# Antibody swaps against a Microbacterium DUF222 protein

The target is a DUF222 domain-containing protein from Microbacterium, and the sequence used here may cover just one domain.

Target sequence: MNTTTPGNPDSIVARDHLEDVVDRLADVVDGLLKGHEEVSCMLEFDQAEALAEVLYAGHHADAAARLMHRWVLTEPDWNDDPEQAATARSWLAISVAPSELDDLDG

The site consists of helical surfaces and a short loop. The binder is an antibody Fv with a heavy and a light chain, each numbered sequentially rather than by an antibody convention.

Starting design: VH: QVHLVQSGSELKKPGASVKVSCKASGYSISDLVIKWVRQAPGQGLEWMGWINEDYGEPAYAQGFTGRFVFSLDTSVDTAFLEISSLKTEDTGIYYCATPGGGEEITILERFYGMAVWGRGTLVTVSS VL: QSVLTQPPSASGTPGQSVNISCSGSSSNIGINDVYWYQQLPGTAPKLLIYRDDERPSGVPDRFSGSKSDTSASLAISGLRSEDEADYYCATGDDKNFSVLFGGGTKLTVL

Here is the predicted structure of the unmutated complex.
Amino acid sequence: MNTTTPGNPDSIVARDHLEDVVDRLADVVDGLLKGHEEVSCMLEFDQAEALAEVLYAGHHADAAARLMHRWVLTEPDWNDDPEQAATARSWLAISVAPSELDDLDG
Amino acid sequence: QVHLVQSGSELKKPGASVKVSCKASGYSISDLVIKWVRQAPGQGLEWMGWINEDYGEPAYAQGFTGRFVFSLDTSVDTAFLEISSLKTEDTGIYYCATPGGGEEITILERFYGMAVWGRGTLVTVSS
Amino acid sequence: QSVLTQPPSASGTPGQSVNISCSGSSSNIGINDVYWYQQLPGTAPKLLIYRDDERPSGVPDRFSGSKSDTSASLAISGLRSEDEADYYCATGDDKNFSVLFGGGTKLTVL
Repeated sequence: MNTTTPGNPDSIVARDHLEDVVDRLADVVDGLLKGHEEVSCMLEFDQAEALAEVLYAGHHADAAARLMHRWVLTEPDWNDDPEQAATARSWLAISVAPSELDDLDG
Repeated sequence: QVHLVQSGSELKKPGASVKVSCKASGYSISDLVIKWVRQAPGQGLEWMGWINEDYGEPAYAQGFTGRFVFSLDTSVDTAFLEISSLKTEDTGIYYCATPGGGEEITILERFYGMAVWGRGTLVTVSS
Repeated sequence: QSVLTQPPSASGTPGQSVNISCSGSSSNIGINDVYWYQQLPGTAPKLLIYRDDERPSGVPDRFSGSKSDTSASLAISGLRSEDEADYYCATGDDKNFSVLFGGGTKLTVL
């Protein structure tokens, strides 16, 4: 029970379930934090990063970046530690598909 | 192609209120970060802040945290700037702007970039 | 609040090149992209440069941007009379997640 190898049918089903629950987690986190800066400011940096890492691993890069952005908006000192600042900025610098940019065919 | 269409000029007296509109077309305004920029007569560009539906509360630059209110009405794809208790120093052109579409962009680019601008709304406050 | 420093004016003759400087700090230009905007008389600003040195579609290649450390520069080669405008640099300020503008440079084409 301790190990499941990739490609095993039970592993494939477990990965599908994991993706489903991370999909729900992304929705829950977005809904919990939207308009609730008091909840965002309760997070420590390590907690915010752990959530962002789970969201990113579950293919929710935009939600992960939004989570980190909401966190830094509530933390006036987020930039004080150089290592923390660099890590937080790396989350904010993740590219996601935009709705508009210069090279659109009109 | 996103376009931002702003309401016409306003002439107001001190103490009145004004509500400037910025209608998005080509895309739903809920997908856009709408920025507001002021330009007083003969002066440079002044950052006021931004609004986006996913973030709930708007963000205001220092100096704009009181009488200035950003809002959205997504049912008509329109952003609003309301200025209450108008002062003569509020006279200026108010622009709305948003990042453009195309290639992938970062959160930083979404919030700092201004590829698409409205034409601006002149608000004149005089006795 | 912090602002980016630009010369208040610049000038050149048709066909020449001109550079417009923009000075900031390690907390803004040093870590964030620089944007340049052109504002023709009586019109809204128009994006000329983003990501320090990239041009949107439709902007002629005689406009170019560069950045070194905490300063940026807009270069305009082959100067034309229609380039007479105000030019603003801008960048992000991560402390407040706000945009910083330069004071603007009025370019006169003589």

All structures and binding outcomes here are computational estimates, and none has been measured.

## The heavy chain at the target loop and His69

The first candidate, heavy Asp31Leu + Ile107Arg, comes out far behind the starting design in the prediction. Heavy Asp31 in CDR-H1 only grazes target Ser99, whereas Ile107 in CDR-H3 nestles against target Ala65, His69 and Leu92 and shares a backbone hydrogen bond with Leu92. The variant cannot be placed reliably on the target. A charged arginine probably fits poorly in this largely nonpolar spot, though neither swap is tested alone.

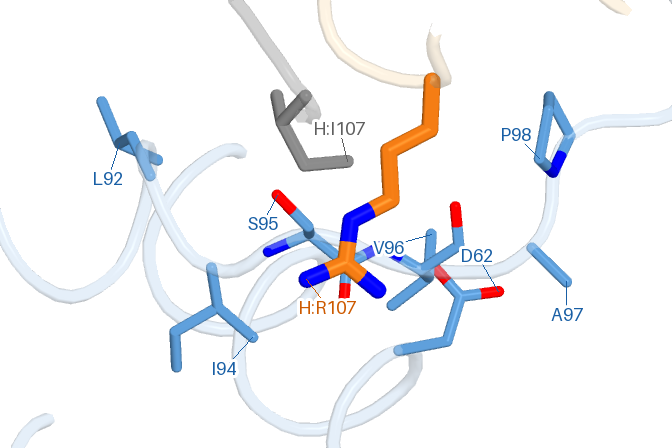
Heavy Ile107Arg is overlaid on the earlier pose near target Asp62, Leu92 and Val96, with the old side chain gray, the new one orange and target residues blue. The close-ups each come from a single predicted structure, whose polar contacts are dashed; only those that persist from model to model count as bonds in the text.

Heavy Ile105Lys, also in CDR-H3, has a neutral predicted effect and is not kept. Either residue forms a main-chain hydrogen bond with target Val96, which may explain why the side chain can change. Neighboring heavy Glu104 loses contact with target Ser95 and Val96 at no apparent net cost.

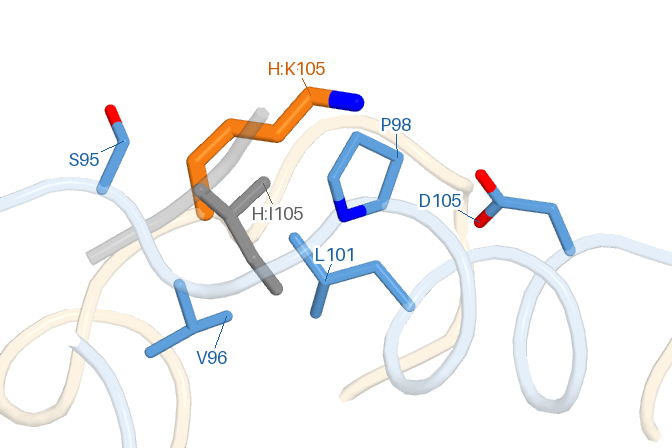
Heavy Ile105Lys is shown with target Val96, Pro98 and Leu101.

For heavy Tyr55Phe in CDR-H2, the predicted effect is strongly negative. The tyrosine hydrogen-bonds to target His69 and lies against His69, Arg70 and Leu73, while the phenylalanine variant has no dependable pose. Only the hydroxyl is removed, so the loss of its polar contact is the likely cause.

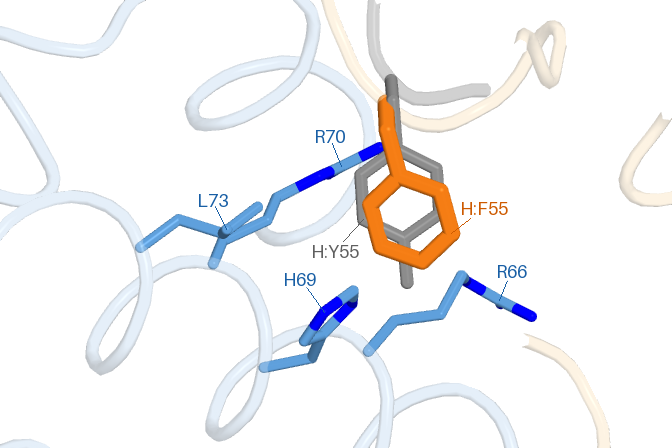
Heavy Tyr55Phe is shown beside target Arg66, His69, Arg70 and Leu73.

Heavy Thr106Ser in CDR-H3 comes out ahead in the prediction and becomes the best design so far. Threonine touches target Ala93, Ile94 and Ser95, while serine, smaller by a methyl group, touches only Ala93. Reduced contact does not itself explain a gain, but the smaller residue may let the antibody backbone settle more comfortably along the target.

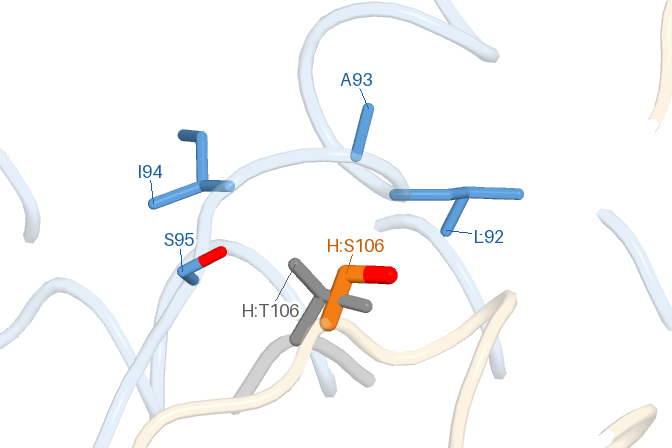
Heavy Thr106Ser is shown along target Leu92, Ala93, Ile94 and Ser95.

With heavy Glu104Asp + Ser106Asn, the predicted effect is negative, so Ser106 stays. Heavy Glu104 spans target Ser95, Val96 and Ala97, but the shorter aspartate reaches only Ala97. Asn106 still meets target Ala93, while heavy Leu108 loses a backbone hydrogen bond to target Leu92. Either swap could be disturbing the way CDR-H3 lines up with the target.

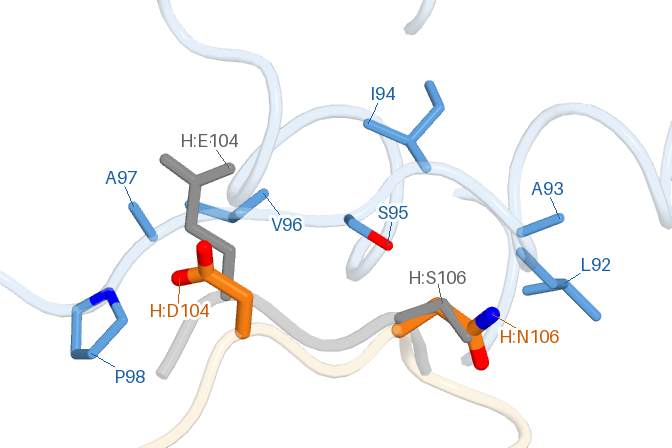
Heavy Glu104Asp + Ser106Asn is shown against the target stretch from Leu92 to Pro98.

## CDR-H3 and the loops around it

Heavy Arg110Tyr + light Ile31Gly falls far behind the best design so far in the prediction. In CDR-H3, the uncharged tyrosine gives up arginine's salt bridge to target Asp62 and finds no lasting partner. In CDR-L1, Ile31 rests on target Arg89 and makes a backbone hydrogen bond to it, whereas glycine hardly reaches it. A salt bridge from heavy Asp54 to target Lys34 also disappears, as does the contact of heavy Glu104 with target Ser95. Both swaps remove interactions, so both may contribute.

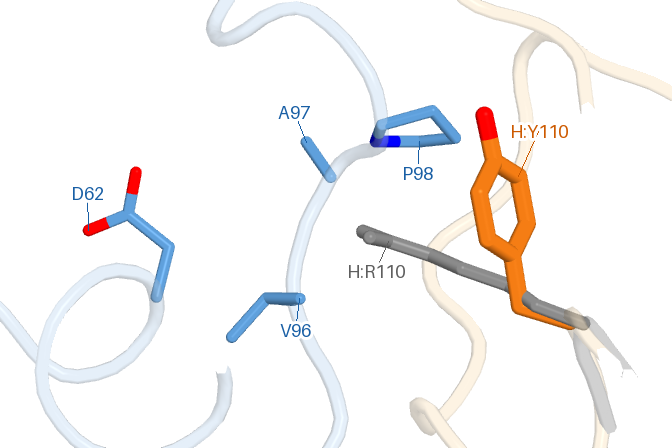
Heavy Arg110Tyr is shown with target Asp62, Val96, Ala97 and Pro98.

The predicted effect of heavy Asp31Asn + Phe111Tyr is strongly positive, and both swaps are carried forward. Heavy Asp31 sits near the similarly charged target Asp103, and neutral asparagine removes that repulsion without forming a steady contact. In CDR-H3, Tyr111 keeps the ring contact with target His69 and adds a hydrogen bond to it. The pose also shifts, separating heavy Tyr55 from target Arg70, heavy Arg110 from target Asp62, and light Phe97 from target His69. Charge relief and the new bond are both plausible benefits, but this candidate cannot tell them apart.

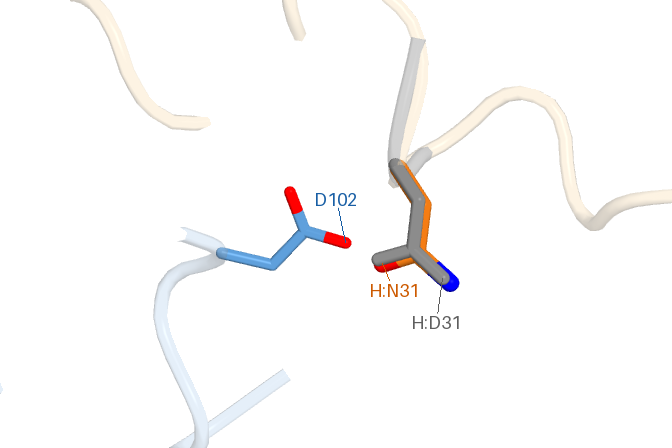
Heavy Asp31Asn is shown near target Asp102, with the old binder overlaid on the new pose.

Light Pro56Val in CDR-L2 comes out level in the prediction and is left out. Neither residue makes a lasting contact with the target, which is consistent with the lack of change.

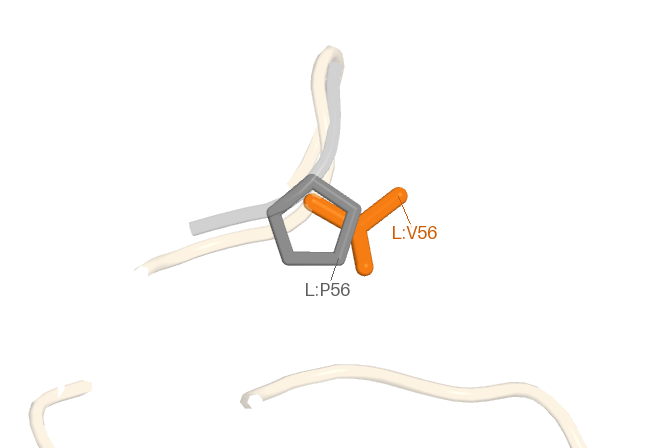
Light Pro56Val is shown with no target residue near enough to draw.

Heavy Pro99Leu, at the base of CDR-H3, has a positive predicted effect and joins the best design so far. This position has no steady target contact before or after. Farther along the loop, however, heavy Ile105 gains contact with target Leu101, and heavy Arg110 gains a hydrogen bond to the backbone of target Pro98. Replacing the rigid proline may help indirectly by letting the loop adjust.

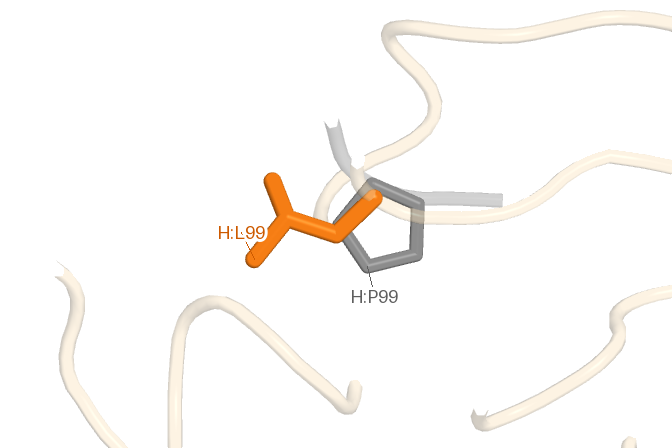
Heavy Pro99Leu is shown with no target residue within drawing distance.

## The target loop and the helix bearing Asp102

Heavy Glu104Gln leaves the prediction about where it is and is not adopted. Glutamine has the same reach as glutamate and still lies on target Ser95 and Val96, suggesting that the charge matters little here. New hydrogen bonds from heavy Asn31 and Arg110 to the target backbone, at Asp103 and Leu101 respectively, bring no clear advantage.

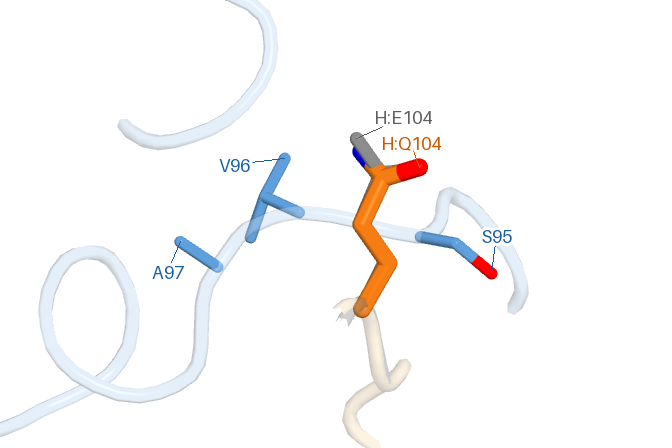
Heavy Glu104Gln is shown beside target Ser95, Val96 and Ala97.

On its own, heavy Arg110Tyr comes out behind in the prediction. In the current pose, arginine forms a salt bridge with target Asp102, leans on Leu101 and hydrogen-bonds to the Pro98 backbone. Tyrosine holds none of these contacts, so a long, positively charged side chain appears better matched to this acidic patch.

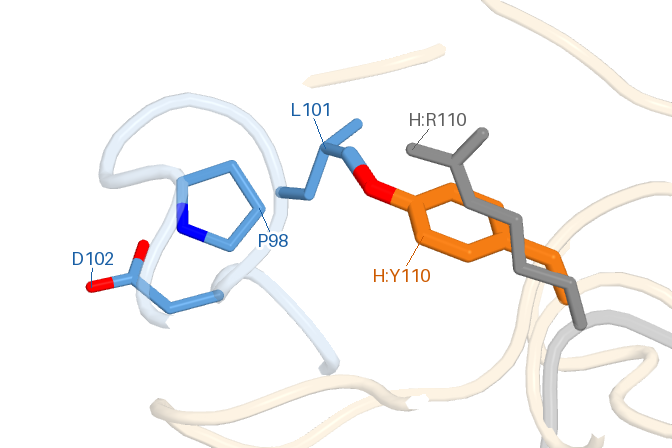
Heavy Arg110Tyr is shown with target Pro98, Leu101 and Asp102.

The candidate heavy Asn31Asp + Arg110Tyr also has a negative predicted effect against the best design so far. Heavy Asn31 by now touches target Asp102, and aspartate loses that contact, possibly through charge repulsion. Tyr110 reaches target Leu101 but lacks arginine's polar bonds. Elsewhere, heavy Asp54 gains a backbone hydrogen bond to target Arg70, and light Phe97 leaves target Trp78. Since Arg110Tyr is unfavorable alone, the part played by Asn31Asp is uncertain.

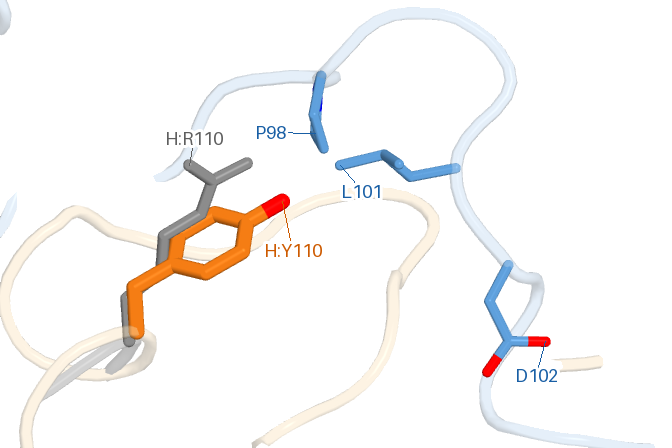
Heavy Arg110Tyr from the paired swap is shown near target Pro98, Leu101 and Asp102.

## Around target Arg89

For light Asn32Arg in CDR-L1, the predicted effect is sharply negative. Asparagine hydrogen-bonds to target Arg89, whereas arginine presses a second positive charge against it. Repulsion may unsettle the wider interface, since heavy Tyr27 loses contact with target Asp102 and heavy Arg110 loses its bonds to target Pro98 and Asp102.

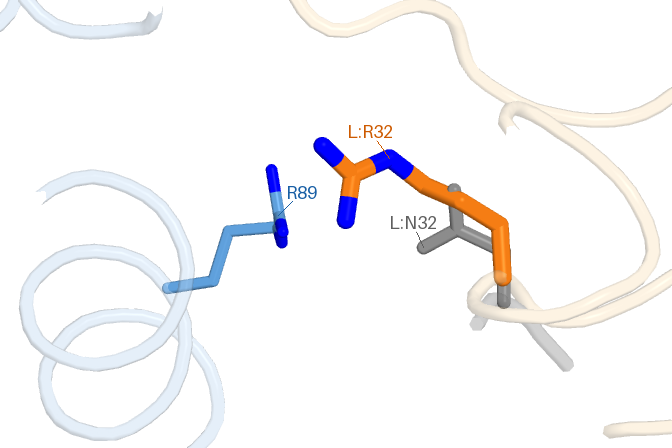
Light Asn32Arg is shown next to target Arg89.

Heavy Leu108Val in CDR-H3 ends up far behind in the prediction. Valine keeps the backbone hydrogen bond to target Leu92 and the contacts with Leu92 and Ala93, but no longer reaches Arg89. Light Ile31 and Asn32 lose their hydrogen bonds to that arginine, and heavy Ile105 parts from target Leu101. Gains elsewhere, including a hydrogen bond from heavy Tyr55 to target His69, do not compensate. Leucine's extra length may hold target Arg89 in position for the light chain.

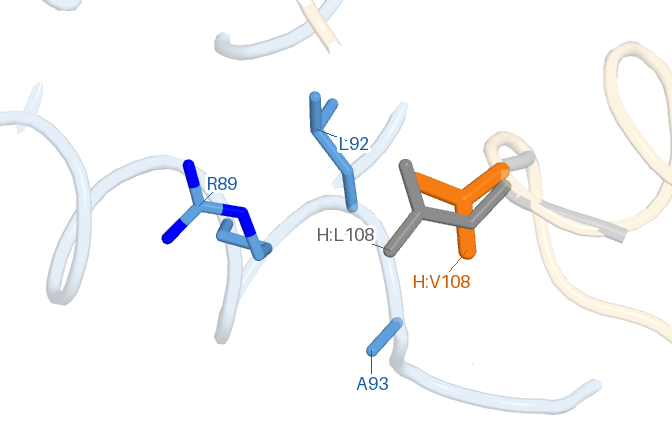
Heavy Leu108Val is shown with target Arg89, Leu92 and Ala93.

## The whole interface

The best design overall carries heavy Asp31Asn + Pro99Leu + Thr106Ser + Phe111Tyr, with the light chain unchanged. It comes out far ahead of the start in the prediction, and its interface is modelled with confidence.

Final design: VH: QVHLVQSGSELKKPGASVKVSCKASGYSISNLVIKWVRQAPGQGLEWMGWINEDYGEPAYAQGFTGRFVFSLDTSVDTAFLEISSLKTEDTGIYYCATLGGGEEISILERYYGMAVWGRGTLVTVSS VL: QSVLTQPPSASGTPGQSVNISCSGSSSNIGINDVYWYQQLPGTAPKLLIYRDDERPSGVPDRFSGSKSDTSASLAISGLRSEDEADYYCATGDDKNFSVLFGGGTKLTVL

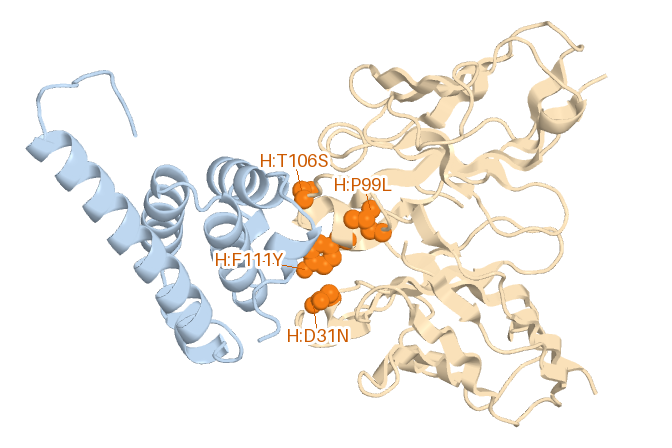
The final complex is shown with the target pale blue, the binder pale orange and the side chains that differ from the start as orange spheres.

The predictions favor a CDR-H3 whose backbone pairs with target Leu92 and Val96, with nonpolar heavy Ile107 and Leu108 filling the space around Leu92. Within that loop, they prefer a small serine at 106, leucine over proline at 99, and arginine at 110 facing target Asp102. Lysine at heavy 105 and glutamine at heavy 104 are tolerated where tried. Near target His69, they favor tyrosine at heavy 55 and also at heavy 111, though the latter is supported only together with neutral heavy Asn31.

In the modelled light chain, the Ile31 backbone, polar Asn32 and acidic Asp94 hold target Arg89, while aromatic Phe97 covers target Val72, Trp78 and Leu92. The predictions argue against adding positive charge beside target Arg89, shortening heavy Leu108, removing the hydroxyl of heavy Tyr55 or replacing heavy Arg110 with tyrosine. On the weaker evidence of paired swaps, they also discourage arginine at heavy 107 and glycine at light 31.